Changing a nanobody against an excisionase-family DNA-binding domain

A surface that mixes oily side chains with charged ones poses a chemical problem: a binder must shield the first kind from water without leaving the second buried and unpaired. The site studied here, on an excisionase-family DNA-binding domain from Mycobacteriaceae, presented such a mixture, mostly along strands and their adjoining loops. The binder was a nanobody (VHH), whose recognition loops are called CDR1, CDR2 and CDR3.

Target sequence: MSENDMVTEQLADTVDESPLHTVPEPPRLYTMEEAADRLRVSREYLYRLRKSGDLIVVKFGRRVLVESAEIDRVIAAARTAA

Starting nanobody: QVQLVESGGGSVQAGGSLRLSCAASGSTSGRIAMAWFRQAPGKGREGVAVIAGSPYYLDAVKGRFTISQDNAKNTLYLQMNSLKPEDTAMYYCAAAELNYDTGEYSFDDDNAYWGQGTQVTVSS

Structure prediction before any mutation:
Amino acid sequence: MSENDMVTEQLADTVDESPLHTVPEPPRLYTMEEAADRLRVSREYLYRLRKSGDLIVVKFGRRVLVESAEIDRVIAAARTAA
Amino acid sequence: QVQLVESGGGSVQAGGSLRLSCAASGSTSGRIAMAWFRQAPGKGREGVAVIAGSPYYLDAVKGRFTISQDNAKNTLYLQMNSLKPEDTAMYYCAAAELNYDTGEYSFDDDNAYWGQGTQVTVSS
């Protein structure tokens, strides 16, 4: 069930159809905050996944990072459980 | 056990480019993440870029540096463009194994492997 969208309205009150023409972002590592935003879940939820070993992370300096493929896995797992 | 050997450092004028290489040898028991760190004189060591499937960069180098791997040659690269004097530092290659019990790659302790470093000097 995808939404082909990115945006049906919004900020773009100056732009007619929305900024759906942006180039898809390549795979990357995300901070935990970015990952939570991308998944539209709380940081608490991600912390629980990490604590249980269900979220692979990279500790890099003061940052904790999550691979985009791992985010995709979490999305897929949530759809199956729903 | 992994050994890492960096090369490609040198002196260059601001705006120039360098490509660092890190030859890895030895064996690991599982998945690894590889990274570049740097340390300027009198400063702590800071992460520059890491790749674990996909890359992540220090904000100060985004758009100028590119980390990549050639798995056939067991070599990690850092392409450094638009160099600035503040990029002057000793650059280190590092590798971290995935800890399957915690689900973590970590560069914070003795579980990571480190190279000896290669000097990059950028003059204005």

All structures and binding effects were computed rather than measured, so they may be mistaken. Residues were numbered sequentially along each chain, not by an antibody scheme. Each variant was built from and compared with the current lead, initially the starting nanobody.

1. When L98->W was applied in CDR3, binding was predicted to weaken greatly. The leucine had rested against target I56, a natural pairing of aliphatic side chains. With tryptophan, no reliable pose emerged, so the new contacts could not be read. The large, rigid ring may have been hard to accommodate, and L98 stayed.

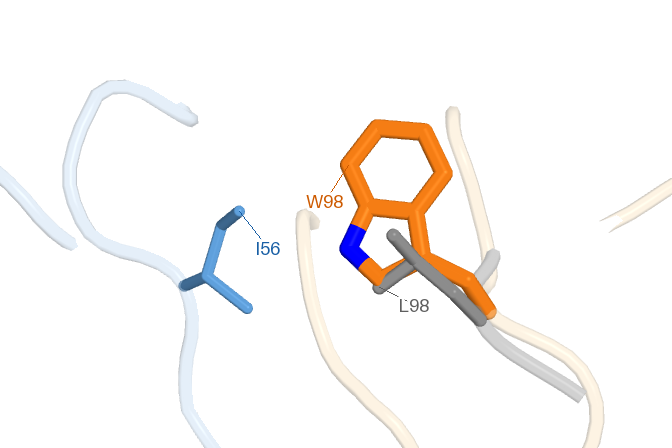
Binder change L98->W near target I56, with the old side chain in gray, the new one in orange and the target in blue. Each close-up shows one of several predicted models, with close polar atoms joined by dashes; some don't hold up in repeat predictions, and the text doesn't count them.

2. For P55->L in CDR2, the computed binding verdict was neutral. Proline had only grazed target L29, whereas leucine formed a backbone hydrogen bond with it. Binder F107 also reached target V58, and binder D108 formed a salt bridge with target K59, but binder Y105 lost target I56. The gains and the loss may have offset each other, and the change was not kept.

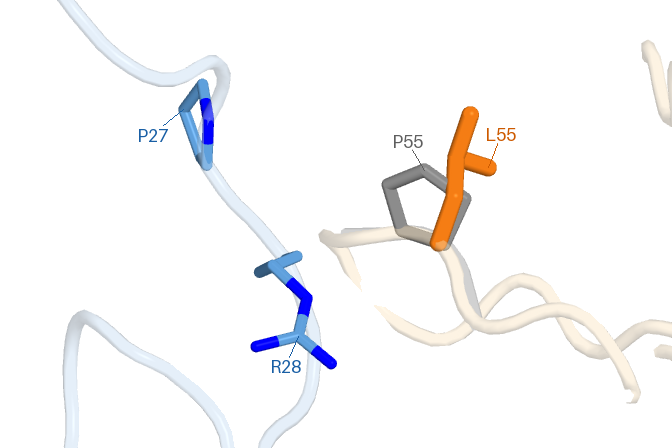
Binder change P55->L beside target P27 and R28.

3. With S106->Y in CDR3, the complex was expected to form less readily. The small serine had lain against target K59. The tyrosine variant could not be placed with confidence, so contacts offered no explanation, though crowding was one possibility. Serine was retained.

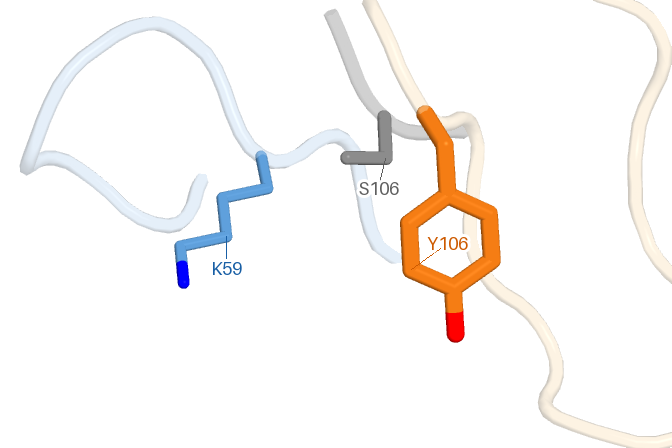
Binder change S106->Y near target K59.

4. When E104->W was introduced in CDR3, modelled binding weakened. Glutamate had formed salt bridges with target R50 and K59 while also touching target V57. Tryptophan lay against the same residues but had no negative charge to offer. This suggested that charge pairing mattered more here than added surface, and E104 stayed.

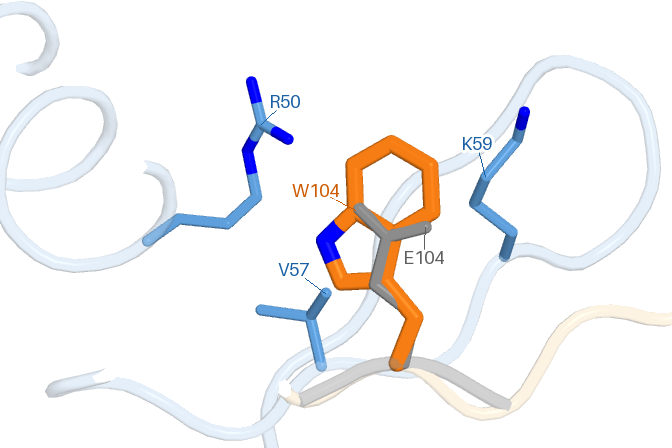
Binder change E104->W with target R50, V57 and K59.

5. For G103->K in CDR3, the predicted verdict was favorable. Glycine had made a backbone hydrogen bond with target V57. Lysine preserved it and added contact with target G53 and I56. Because lysine carries its charge at the end of a long hydrocarbon stem, it can cover nonpolar surface while its tip stays in water, which plausibly explained the gain. This variant became the current lead.

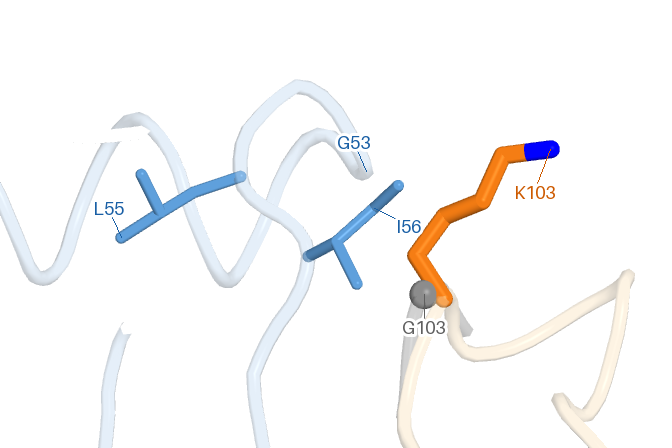
Binder change G103->K beside target G53, L55 and I56.

6. With A52->R and S54->V together in CDR2, the complex was expected to form about as readily as before. Alanine had only brushed target L29, V58 and E67, while arginine formed a salt bridge with E67. Valine kept the serine's contact with target R28 and extended it to P27. The added contacts brought no clear benefit, though either change could have masked the other. Neither was carried forward.

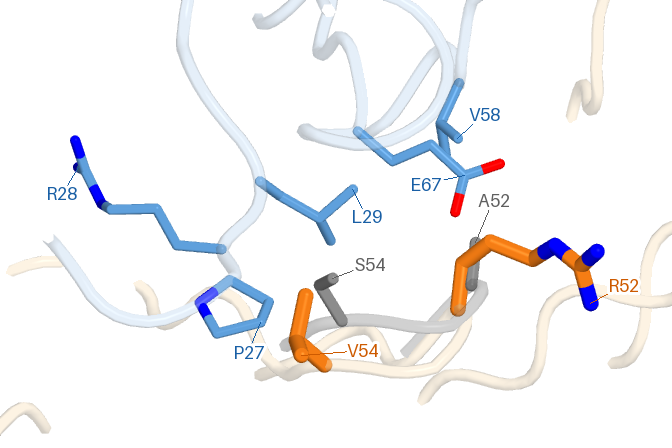
Binder changes A52->R and S54->V among target P27, R28, L29, V58 and E67.

7. When Y105->I was applied in CDR3, binding was predicted to strengthen. Isoleucine kept the backbone hydrogen bonds to target V57 and K59 and the contact with V58, but gave up the tyrosine's contact with I56. Elsewhere, binder A52 settled against target L29 and E67, and binder Y56 exchanged target T31 for R63. The gain may have come from these shifts, or from isoleucine's preference for an extended backbone. The variant, carrying K103 and I105, became the current lead.

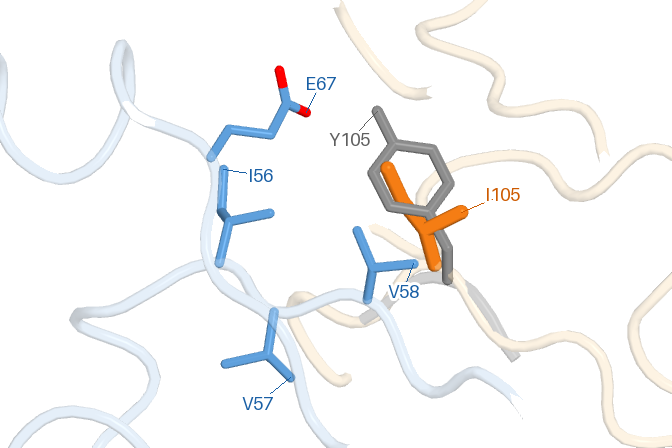
Binder change Y105->I with target I56, V57, V58 and E67.

8. For A52->M, the computed verdict was unfavorable. Alanine had fitted against target L29 and E67, yet the longer methionine only skimmed these residues and V58. Size alone seemed an incomplete explanation, since arginine had been tolerated in variant 6, albeit alongside another change. Methionine perhaps disturbed the fit without a compensating salt bridge, and A52 stayed.

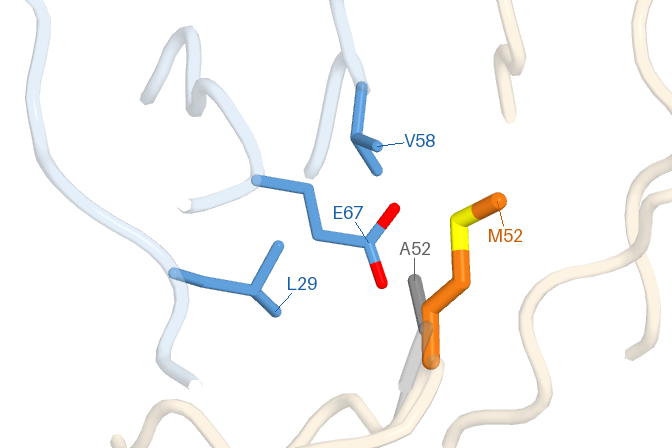
Binder change A52->M near target L29, V58 and E67.

9. With D59->W in CDR2 and I105->L in CDR3, the complex was predicted to form about as readily. Aspartate had made marginal contact with target R63, and tryptophan found no consistent partner. Leucine reproduced the isoleucine's backbone bonds to target V57 and K59 and its contact with V58. A peripheral change paired with a conservative one apparently altered little, and the current lead stood.

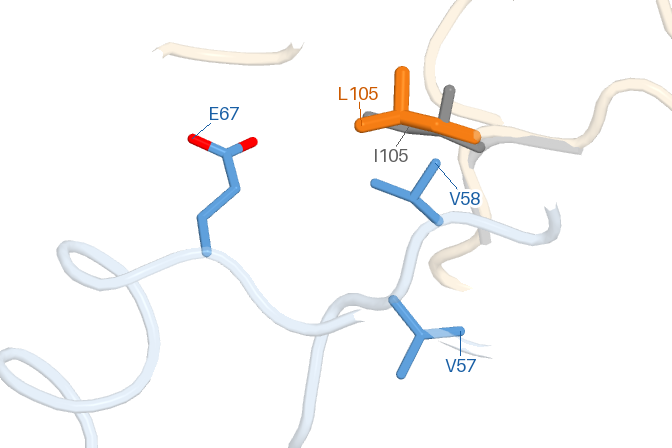
Binder change I105->L near target V57, V58 and E67, with the old binder overlaid on the new pose.

10. When S54->G and I105->Y were applied together, modelled binding strengthened. Serine had hydrogen-bonded to the backbone of target P27 and R28. Glycine scarcely met the target, but neighboring binder P55 gained a backbone hydrogen bond with target L29. The restored tyrosine kept its backbone bonds and regained target I56, while target K59 lost a contact with binder S106 and a backbone bond with binder F107. This variant became the current lead. It differed from the already surpassed variant 5 only by G54, which pointed to a benefit from glycine, perhaps through a freer backbone.

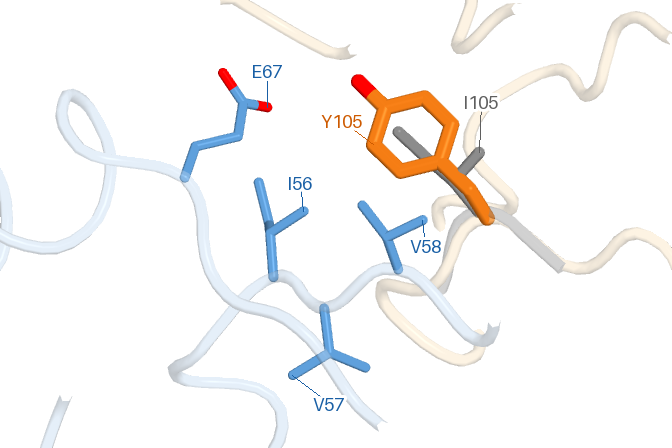
Binder change I105->Y beside target I56, V57, V58 and E67.

11. For G54->K, the predicted verdict was strongly unfavorable. Lysine leaned on target R28, which glycine had hardly reached, but the backbone bond between binder P55 and target L29 disappeared. A side chain here may have restricted the loop's shape, and a positive charge beside arginine could have added repulsion. G54 was retained.

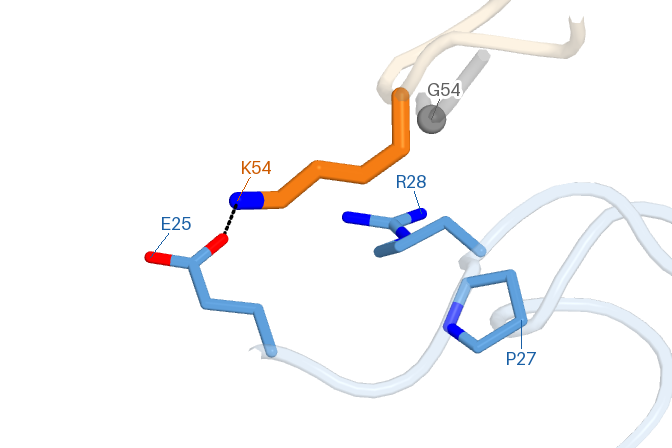
Binder change G54->K near target E25, P27 and R28.

12. With P55->E, the complex was expected to form less readily. Proline had nestled against target R28 and made the backbone bond with L29, whereas glutamate only grazed both. Binder A52 also lost target E67. No salt bridge formed despite the nearby arginine, and removing the proline ring may have loosened a useful loop shape. The change was dropped.

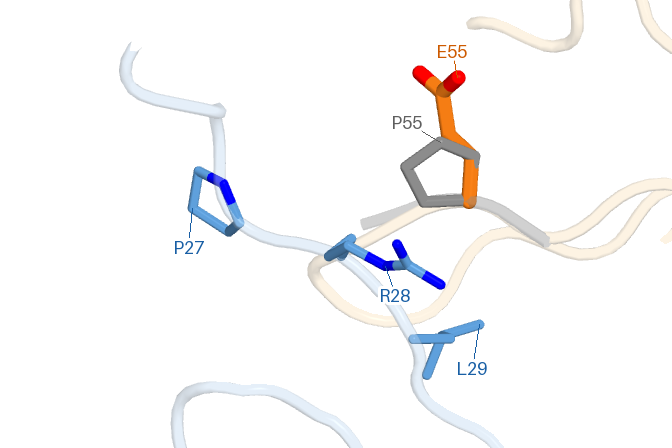
Binder change P55->E with target P27, R28 and L29.

13. When P55->W was applied, binding was predicted to weaken. Tryptophan preserved the proline's contact with target R28 and its backbone bond with L29, and also reached P27. However, binder A52 came away from target L29 and E67. The bulky ring seemed to gain local contact at the expense of the rest of CDR2, so P55 stayed.

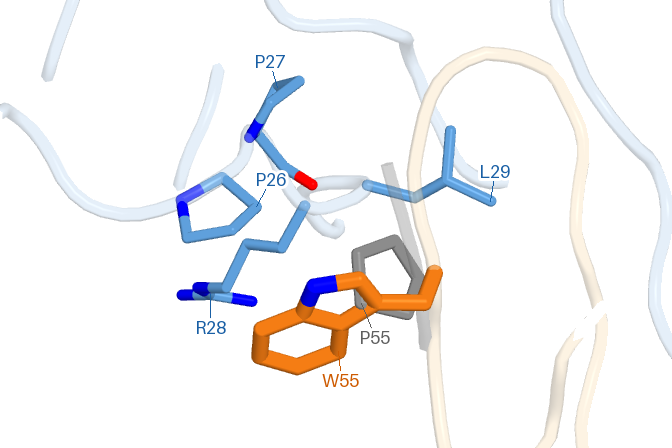
Binder change P55->W beside target P26, P27, R28 and L29.

14. For F107->W in CDR3, the computed verdict was neutral. Phenylalanine had rested on target F60, and tryptophan spread across V58 and K59 as well. In exchange, binder Y56 lost target F60, and binder P55 lost its backbone bond to target L29. The larger ring appeared to redistribute contact without improving it, and was not kept.

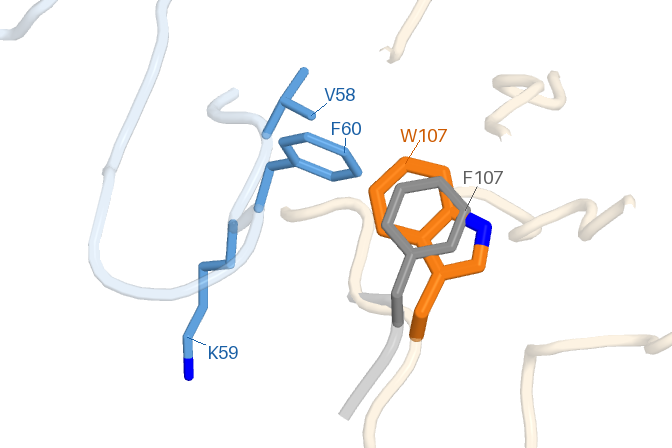
Binder change F107->W with target V58, K59 and F60.

15. With G54->S and F107->Y together, the complex was predicted to form far less readily. Unlike glycine, serine hydrogen-bonded to the backbone of target R28 and L29, while tyrosine kept the phenylalanine's contact with target F60. Binder D59 gained a salt bridge with target R63, but binder A35 lost target F60 and binder P55 lost its bond to target L29. Giving up glycine probably hurt, and a hydroxyl in a nonpolar cluster may have too, but their shares could not be separated. Both changes were discarded.

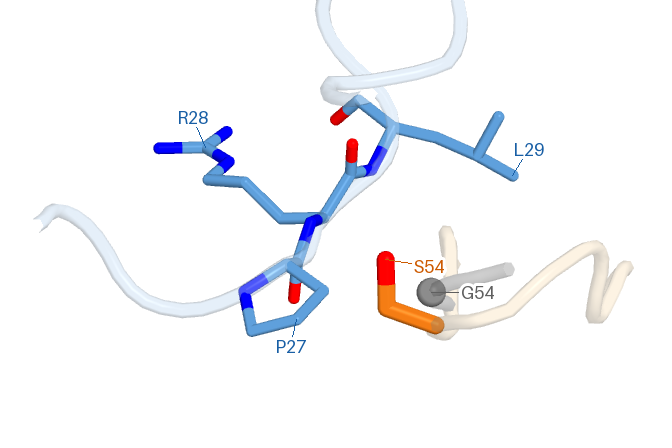
Binder change G54->S near target P27, R28 and L29.

16. When Y56->F was applied in CDR2, modelled binding remained about the same. Both rings lay against target L29, T31, F60, R63 and L65, and only the tyrosine's hydrogen bond to R63 was lost. The ring therefore seemed to supply most of this position's value. The current lead kept Y56.

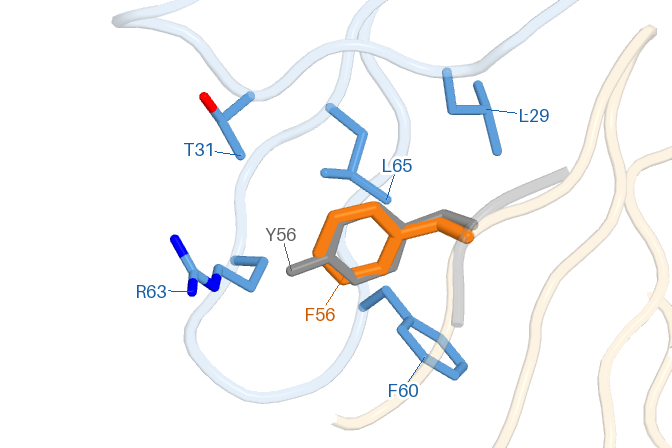
Binder change Y56->F among target L29, T31, F60, R63 and L65.

The best design overall was variant 10, which had a confidently modelled interface and was predicted to bind far better than the starting nanobody. It carried S54->G and G103->K, with position 105 back at its original tyrosine.

Final nanobody: QVQLVESGGGSVQAGGSLRLSCAASGSTSGRIAMAWFRQAPGKGREGVAVIAGGPYYLDAVKGRFTISQDNAKNTLYLQMNSLKPEDTAMYYCAAAELNYDTKEYSFDDDNAYWGQGTQVTVSS

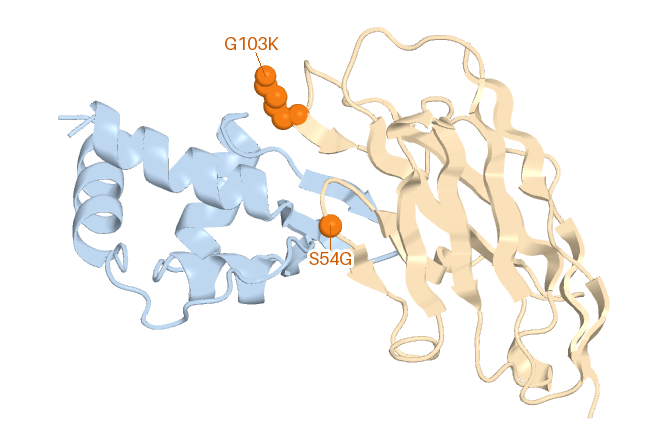
The whole final complex, with the target in pale blue, the binder in pale orange and the side chains that differ from the start as orange spheres.

Taken together, the predictions favored a binder whose CDR3 paired backbone to backbone with target V57 and K59 through positions 103 and 105. Along this stretch they preferred lysine at 103, reaching target G53 and I56, and an acidic residue at 104, between target R50 and K59. Binder position 105 accepted tyrosine, isoleucine or leucine against target V58. Isoleucine outdid tyrosine when position 54 was serine, but was never tried with G54.

Around target F60, the favored design gathered the nonpolar binder residues A35, F37, V50 and F107, plus an aromatic ring at 56 whose hydroxyl appeared dispensable. In CDR2, the predictions favored alanine at 52, glycine at 54 and proline at 55, which together laid the loop along target R28 and L29. Binder R31 supplied a charge partner for target E67.

The predictions argued against tryptophan at binder positions 55, 98 or 104, tyrosine at 106, methionine at 52, glutamate at 55, lysine at 54, and serine at 54 combined with tyrosine at 107. Larger side chains and new salt bridges often brought no predicted gain, so a new contact was best judged alongside whatever it displaced elsewhere in the interface.